Nanobody variants against a SnoaL-like domain-containing protein

The starting design was a nanobody (VHH) that sat with all three CDR loops against a SnoaL-like domain-containing protein from Bacteroidota. Every structure and binding outcome here was computed rather than measured. Residues are numbered sequentially along each chain.

Target: MSAKEIIKKFYDTDLAKDDSVIDMFHEDCVLHWNSSQGFTSLDKNGINHKLQEVREAFTSFNYKLSHLLQDENTVTARHTVYVTTIENPEQEEPLAHFISIWEVKDGKIYKGYEISQLLDDSTDNMTSFSEIKI

Starting design: QVQLVETGGGLVQPGGSLRLSCTASGRINSFVTLNWVRQAPGKGLEWLSGIDLEFIKTYYVDSVKGRFTISRDNAKNTLYLQMNSLQPDDTAVYFCARGRQFRPGPNLDYWGQGTQVTVSS

This is the structural model for those sequences.
Amino acid sequence: MSAKEIIKKFYDTDLAKDDSVIDMFHEDCVLHWNSSQGFTSLDKNGINHKLQEVREAFTSFNYKLSHLLQDENTVTARHTVYVTTIENPEQEEPLAHFISIWEVKDGKIYKGYEISQLLDDSTDNMTSFSEIKI
Amino acid sequence: QVQLVETGGGLVQPGGSLRLSCTASGRINSFVTLNWVRQAPGKGLEWLSGIDLEFIKTYYVDSVKGRFTISRDNAKNTLYLQMNSLQPDDTAVYFCARGRQFRPGPNLDYWGQGTQVTVSS
């Protein structure tokens, strides 16, 4: 599979429902994530722990991509995460916008570099990433 | 299960400051909120402030903005409420409570025992 196809498969996965997603990650993987509250770095164990927390907190956790671009083994994604919570399972809502850069190695997700913005209820922020077809 | 224990209440003069602590024990998911809620004598519950544990976004009721600051020490699993410019009508029992949603909301499922704050001369 190409790097783009590997990353697309990841984004097609509901992280709240699939407990095998961690197998897509390289043993030596690292995720570098910037949010408005600072910088976090996770290795494979840290990523697995985060995936477990997602499965515990949400009944669905779905990505919607606006862009997925490839240059050799590097893939850039622009997307919004949509979730339903256990408390409100009938109401899907956007969680956060992301720009993510991935590196693929040996057919696995090897490095990630992400920046995110948590969504609020105000204005056009909730829809600014929507409706862009890839 | 999650247990929450508040400390740091006491008697303070008007205009004074106080810092409340809430120590969480047990397993806590990062996709929750921790919140401060108070109950003045003879009154209902009033939500004051909250923080989500994943994105570390803070939320305040308008009446305490600029006076109260919520923060968290991840290493100690402790939530703080720094209260400045305290007035007699801030007198209440202050509770720490967990919300299962990643944003503050009405459904708070685990509560601490509360700590008394009294503002008087």

CDR1 lay along the target helix bearing Lys50, Glu53 and Glu56. In CDR2, Phe55 rested on target Trp33, Leu95, Ala96 and Leu118. CDR3 set Phe102 among target Phe58, Val83, Thr85, Glu93 and Leu95, while its Arg100 and Arg103 paired with target Glu87 and Glu93. Each mutant carried swaps in the nanobody and was compared with the baseline, the best design up to that point.

Ser30Trp, in CDR1, was predicted to destabilize the complex. The serine had hydrogen-bonded to target Lys50 and Glu53. The mutant could not be placed reliably, so crowding by the indole at this polar site was only a plausible explanation.

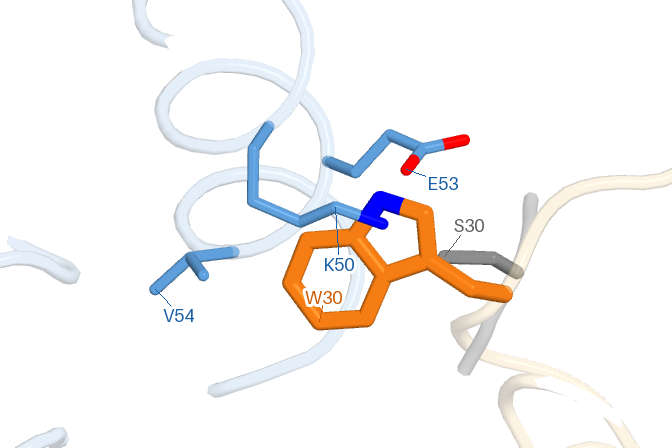
Ser30Trp laid onto the earlier pose near target Lys50, Glu53 and Val54, with the old side chain gray, the new one orange and target residues blue. These views use one predicted model apiece and draw its polar contacts as dashes; the text goes by what most predictions agree on, which may be fewer bonds.

The CDR1 mutant Asn29Arg was expected to be a weaker binder. Asparagine had hydrogen-bonded to target Glu56 and the backbone of Glu53. Arginine gave no dependable pose, suggesting that a complementary charge could not replace the fit of the short amide.

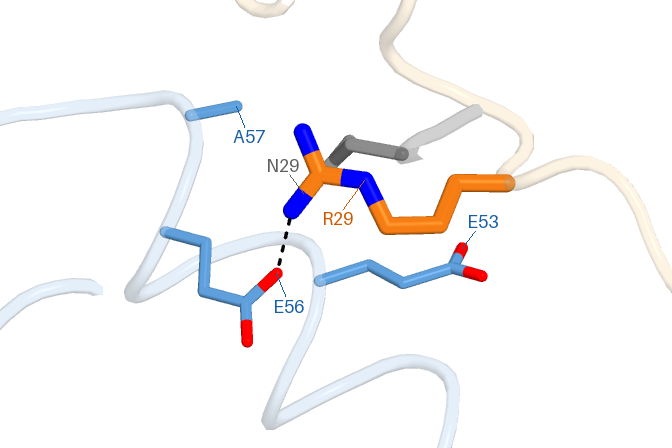
Asn29Arg with target Glu53, Glu56 and Ala57.

Pro106Arg, in CDR3, was predicted to stabilize the complex and entered the baseline. Proline had made no consistent contact, and arginine only grazed target Glu93. Elsewhere, binder Arg103 gained a salt bridge to target Asp121, and the backbone of binder Phe55 gained a hydrogen bond to target Ser35. The benefit may have come from a less constrained loop or from positive charge near an acidic surface.

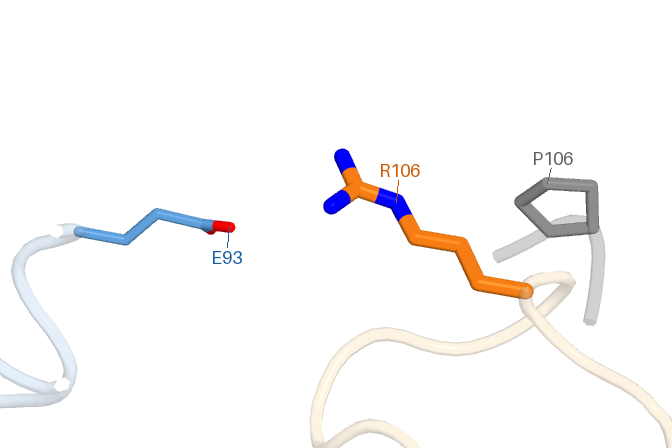
Pro106Arg beside target Glu93, with the old binder laid onto the new pose.

With Arg103His in CDR3, weaker binding was expected. The arginine had formed salt bridges with target Glu93 and Asp121 and a hydrogen bond to the Pro94 backbone. The mutant's placement was uncertain, but a shorter, mostly neutral histidine would probably serve those carboxylates poorly.

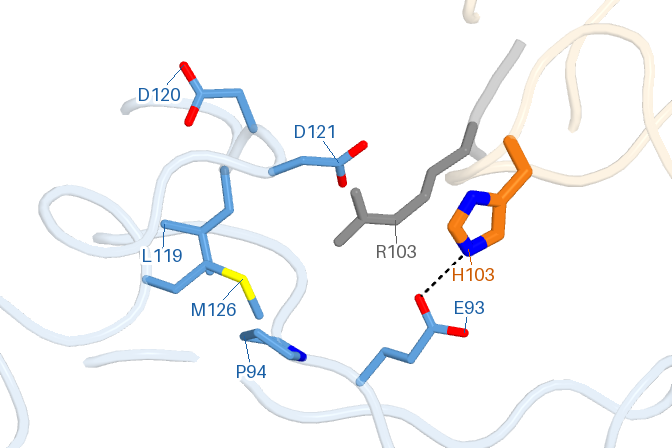
Arg103His among target Glu93, Pro94, Leu119, Asp120 and Asp121.

Gln101His, also in CDR3, was expected to give a stronger binder and was carried forward. Glutamine had only brushed target Thr85, Glu87 and Asn88, whereas histidine hydrogen-bonded to target Glu93. Binder Arg103 gave up its bridge to that glutamate and reached target Asp120 and the Leu119 backbone. This division of contacts probably helped.

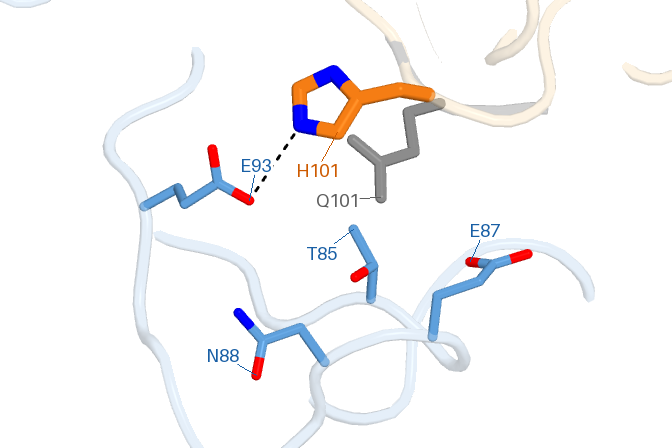
Gln101His with target Thr85, Glu87, Asn88 and Glu93.

Back in CDR1, Ser30Asp was predicted to destabilize the complex. Aspartate made a salt bridge with target Lys50 and kept the backbone hydrogen bond to target Glu53, but it put negative charge beside that glutamate, where the serine hydroxyl had bonded. Repulsion may have outweighed the new bridge. Binder Arg103 also lost contact with target Asp120.

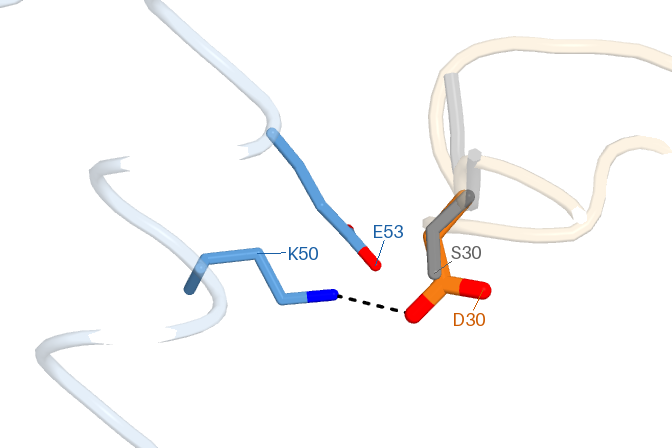
Ser30Asp beside target Lys50 and Glu53.

Arg103Lys left predicted stability about the same, and the baseline kept arginine. Lysine preserved the CDR3 salt bridge to target Asp121 without the contacts to Leu119 and Asp120. Taken with the histidine mutant, this suggested that positive charge mattered most here.

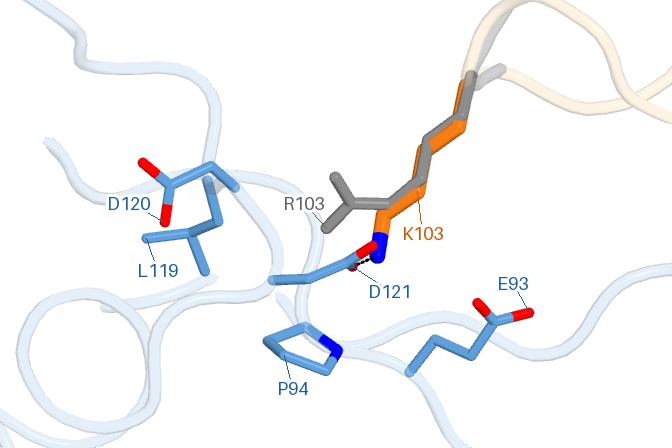
Arg103Lys among target Glu93, Pro94, Leu119, Asp120 and Asp121.

A far weaker binder was expected from Asn29Tyr in CDR1. No trustworthy pose emerged to show what replaced the asparagine's hydrogen bonds to target Glu53 and Glu56. Like arginine, tyrosine may have been too large to sit so close to the helix.

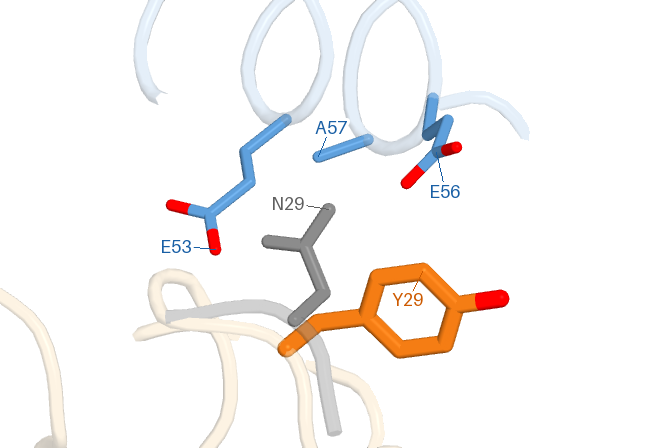
Asn29Tyr with target Glu53, Glu56 and Ala57.

Phe31Arg, in CDR1, was predicted to destabilize the complex severely. The ring had lain against target Lys50, Glu53, Val54, Ala57 and Phe58. The mutant's pose was unresolved, though a charged group would presumably be costly to bury against the nonpolar part of this patch.

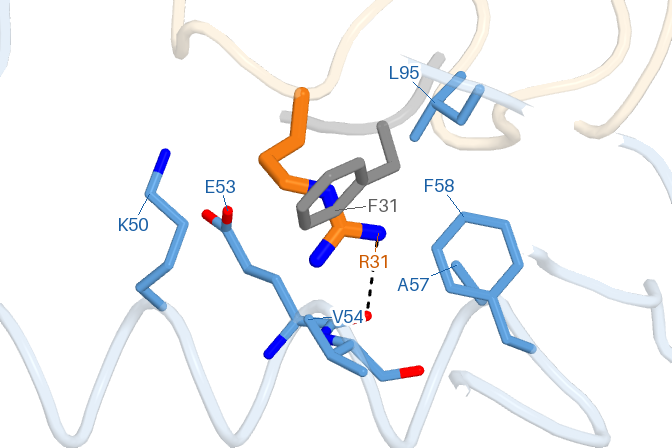
Phe31Arg near target Lys50, Glu53, Val54, Ala57, Phe58 and Leu95.

The neighboring swap, Ser30Ala, was expected to weaken binding greatly. Alanine still touched target Glu53 but made none of serine's hydrogen bonds to it or to Lys50. Binder Asn29 also lost its hold on target Glu53, and binder Phe31 came away from target Lys50. The hydroxyl therefore seemed to anchor this stretch of CDR1, a role that tryptophan and aspartate had not filled either.

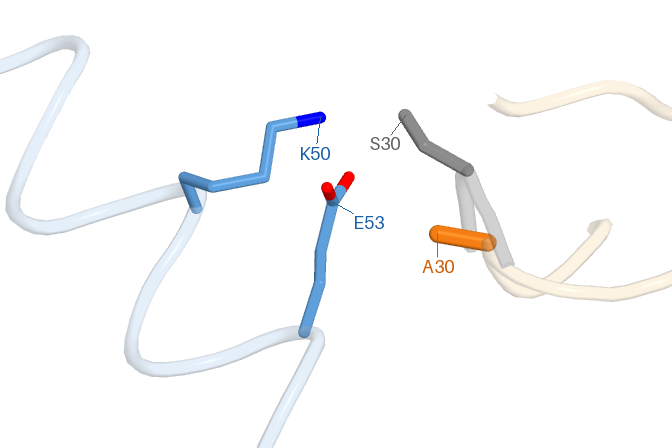
Ser30Ala beside target Lys50 and Glu53.

In CDR2, Glu54Trp/Phe55Arg was predicted to make the complex less stable. Tryptophan gave up the glutamate's salt bridge to target Lys50 and covered target Trp33, Leu95, Ala96 and Leu118, much of the phenylalanine's former site. The new arginine lay on target Leu118 and bonded to the Leu119 backbone, but this position's backbone bonds to target Ser35 and Ser36 disappeared. Binder Arg103 left target Leu119 and Asp120, while binder Asn107 met target Glu87. Neither swap could be blamed alone.

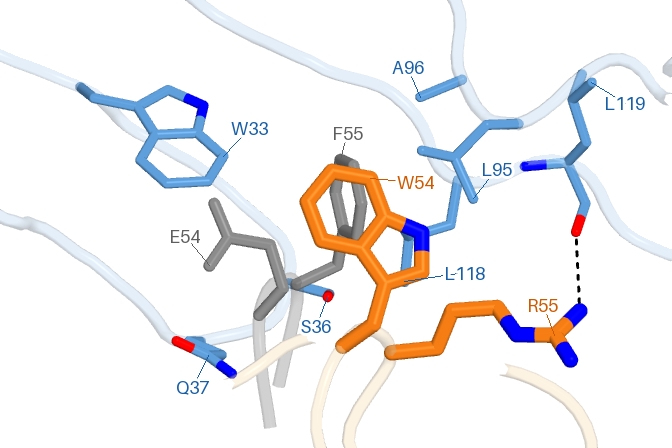
Glu54Trp/Phe55Arg with target Trp33, Leu95, Ala96, Leu118 and Leu119.

Val32Tyr/Lys57Val, spanning CDR1 and CDR2, was expected to be a far stronger binder and became the baseline. Tyrosine reached target Ala57, where the old valine had made no lasting contact, and binder Val57 kept the contact that lysine had made with target Leu118. Binder Arg27 gained packing against target His49 and a salt bridge to Glu53. Meanwhile, binder Phe31 left target Ala57, and binder Phe55 lost its backbone bond to target Ser36. Wider coverage of the helix and a nonpolar partner for the leucine could both have helped, but their shares were not separated.

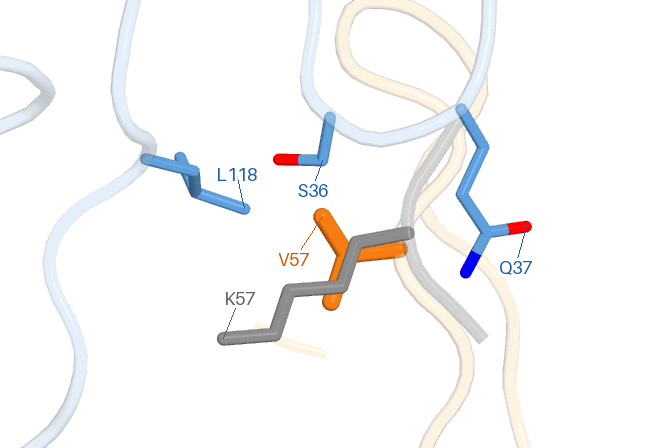
Lys57Val near target Ser36, Gln37 and Leu118.

A large destabilization was predicted for Phe102Leu in CDR3. Phenylalanine had spanned target Phe58, Val83, Glu93 and Leu95, of which leucine reached only Leu95. Binder Phe55 also lost its contact with that residue and its bond to target Ser35, although binder Asn107 gained contact with target Glu87. Hydrophobicity apparently was not enough without the reach of the ring.

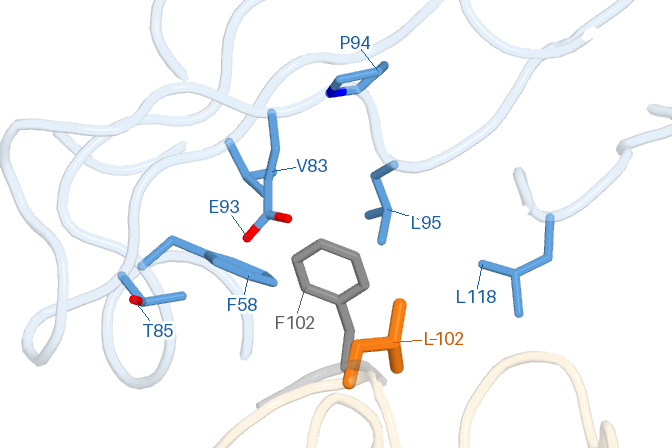
Phe102Leu among target Phe58, Val83, Glu93 and Leu95.

The CDR1 mutant Phe31Trp was expected to bind more weakly. Tryptophan kept the contacts with target Glu53, Val54 and Phe58 and added Ala57, Phe61 and Leu95, but neither it nor binder Glu54 packed against target Lys50 any longer. The larger ring may have disturbed the fit around that lysine despite touching more of the target.

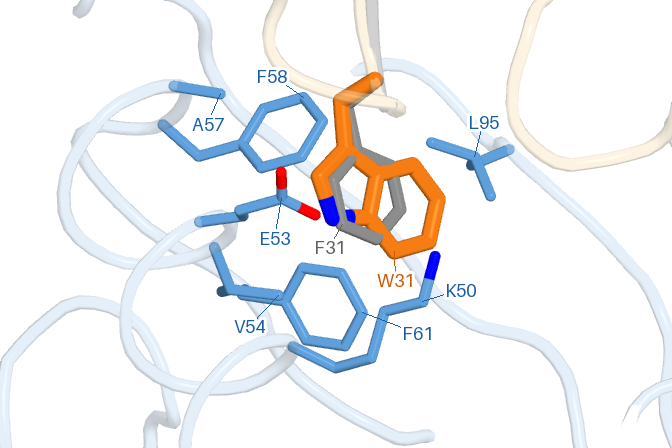
Phe31Trp near target Lys50, Glu53, Val54, Ala57, Phe58, Phe61 and Leu95.

Glu54Asp/Phe102Met, in CDR2 and CDR3, was predicted to destabilize the complex. Aspartate retained the contact with target Trp33 and the salt bridge to Lys50, but no longer packed along the lysine. Methionine held target Val83, Glu93 and Leu95 but missed Phe58, as leucine had. Binder Arg103 also lost its bridge to target Asp121. Either swap, or both, could have been responsible.

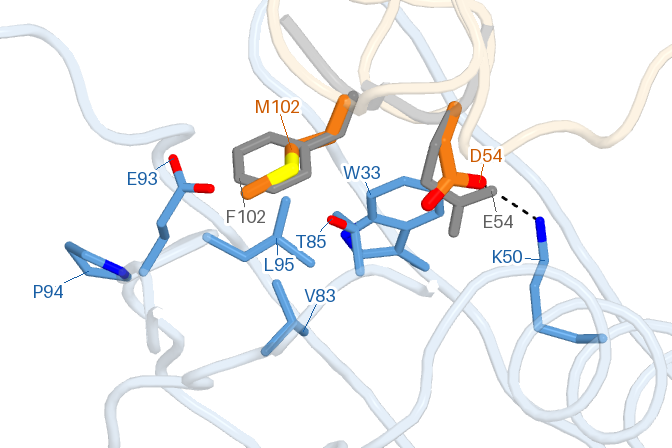
Glu54Asp/Phe102Met with target Trp33, Lys50, Val83, Glu93 and Leu95.

The best design overall was Val32Tyr/Lys57Val/Gln101His/Pro106Arg, expected to be a far stronger binder than the start. Its interface was predicted with confidence, and in it binder Arg106 formed a salt bridge with target Glu93 while binder Asp52 rested against target Leu118.

Final design: QVQLVETGGGLVQPGGSLRLSCTASGRINSFYTLNWVRQAPGKGLEWLSGIDLEFIVTYYVDSVKGRFTISRDNAKNTLYLQMNSLQPDDTAVYFCARGRHFRPGRNLDYWGQGTQVTVSS

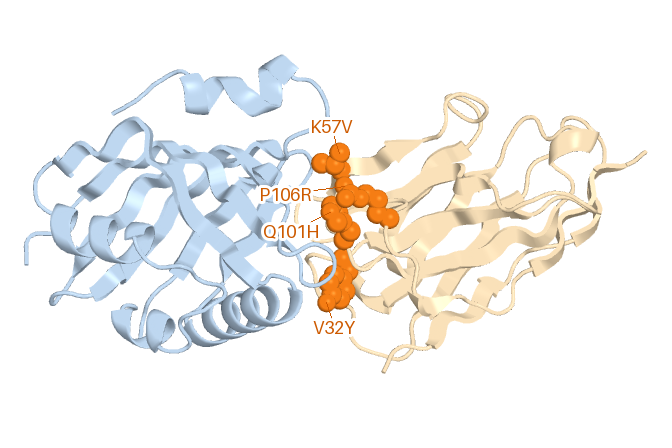
The whole final complex, with the target pale blue, the binder pale orange and side chains that differ from the start as orange spheres.

For this target, the predictions favored aromatic packing bordered by well-matched polar groups. Phenylalanine was preferred at binder positions 31 and 102, both against target Phe58. Binder Phe55 on the strands and Glu54 beside target Lys50 also appeared worth keeping, though they were changed only in double mutants. Along the helix, the compact hydrogen bonders Asn29 and Ser30 served the binder best. Facing target Glu93 and Asp121, CDR3 did best with His101, Arg106 and either arginine or lysine at 103. Binder Tyr32 and Val57 were favored as a pair. The predictions argued against bulk at binder positions 29 and 30, loss of the hydroxyl or added negative charge at 30, arginine or a larger ring at 31, leucine at 102, and loss of positive charge at 103.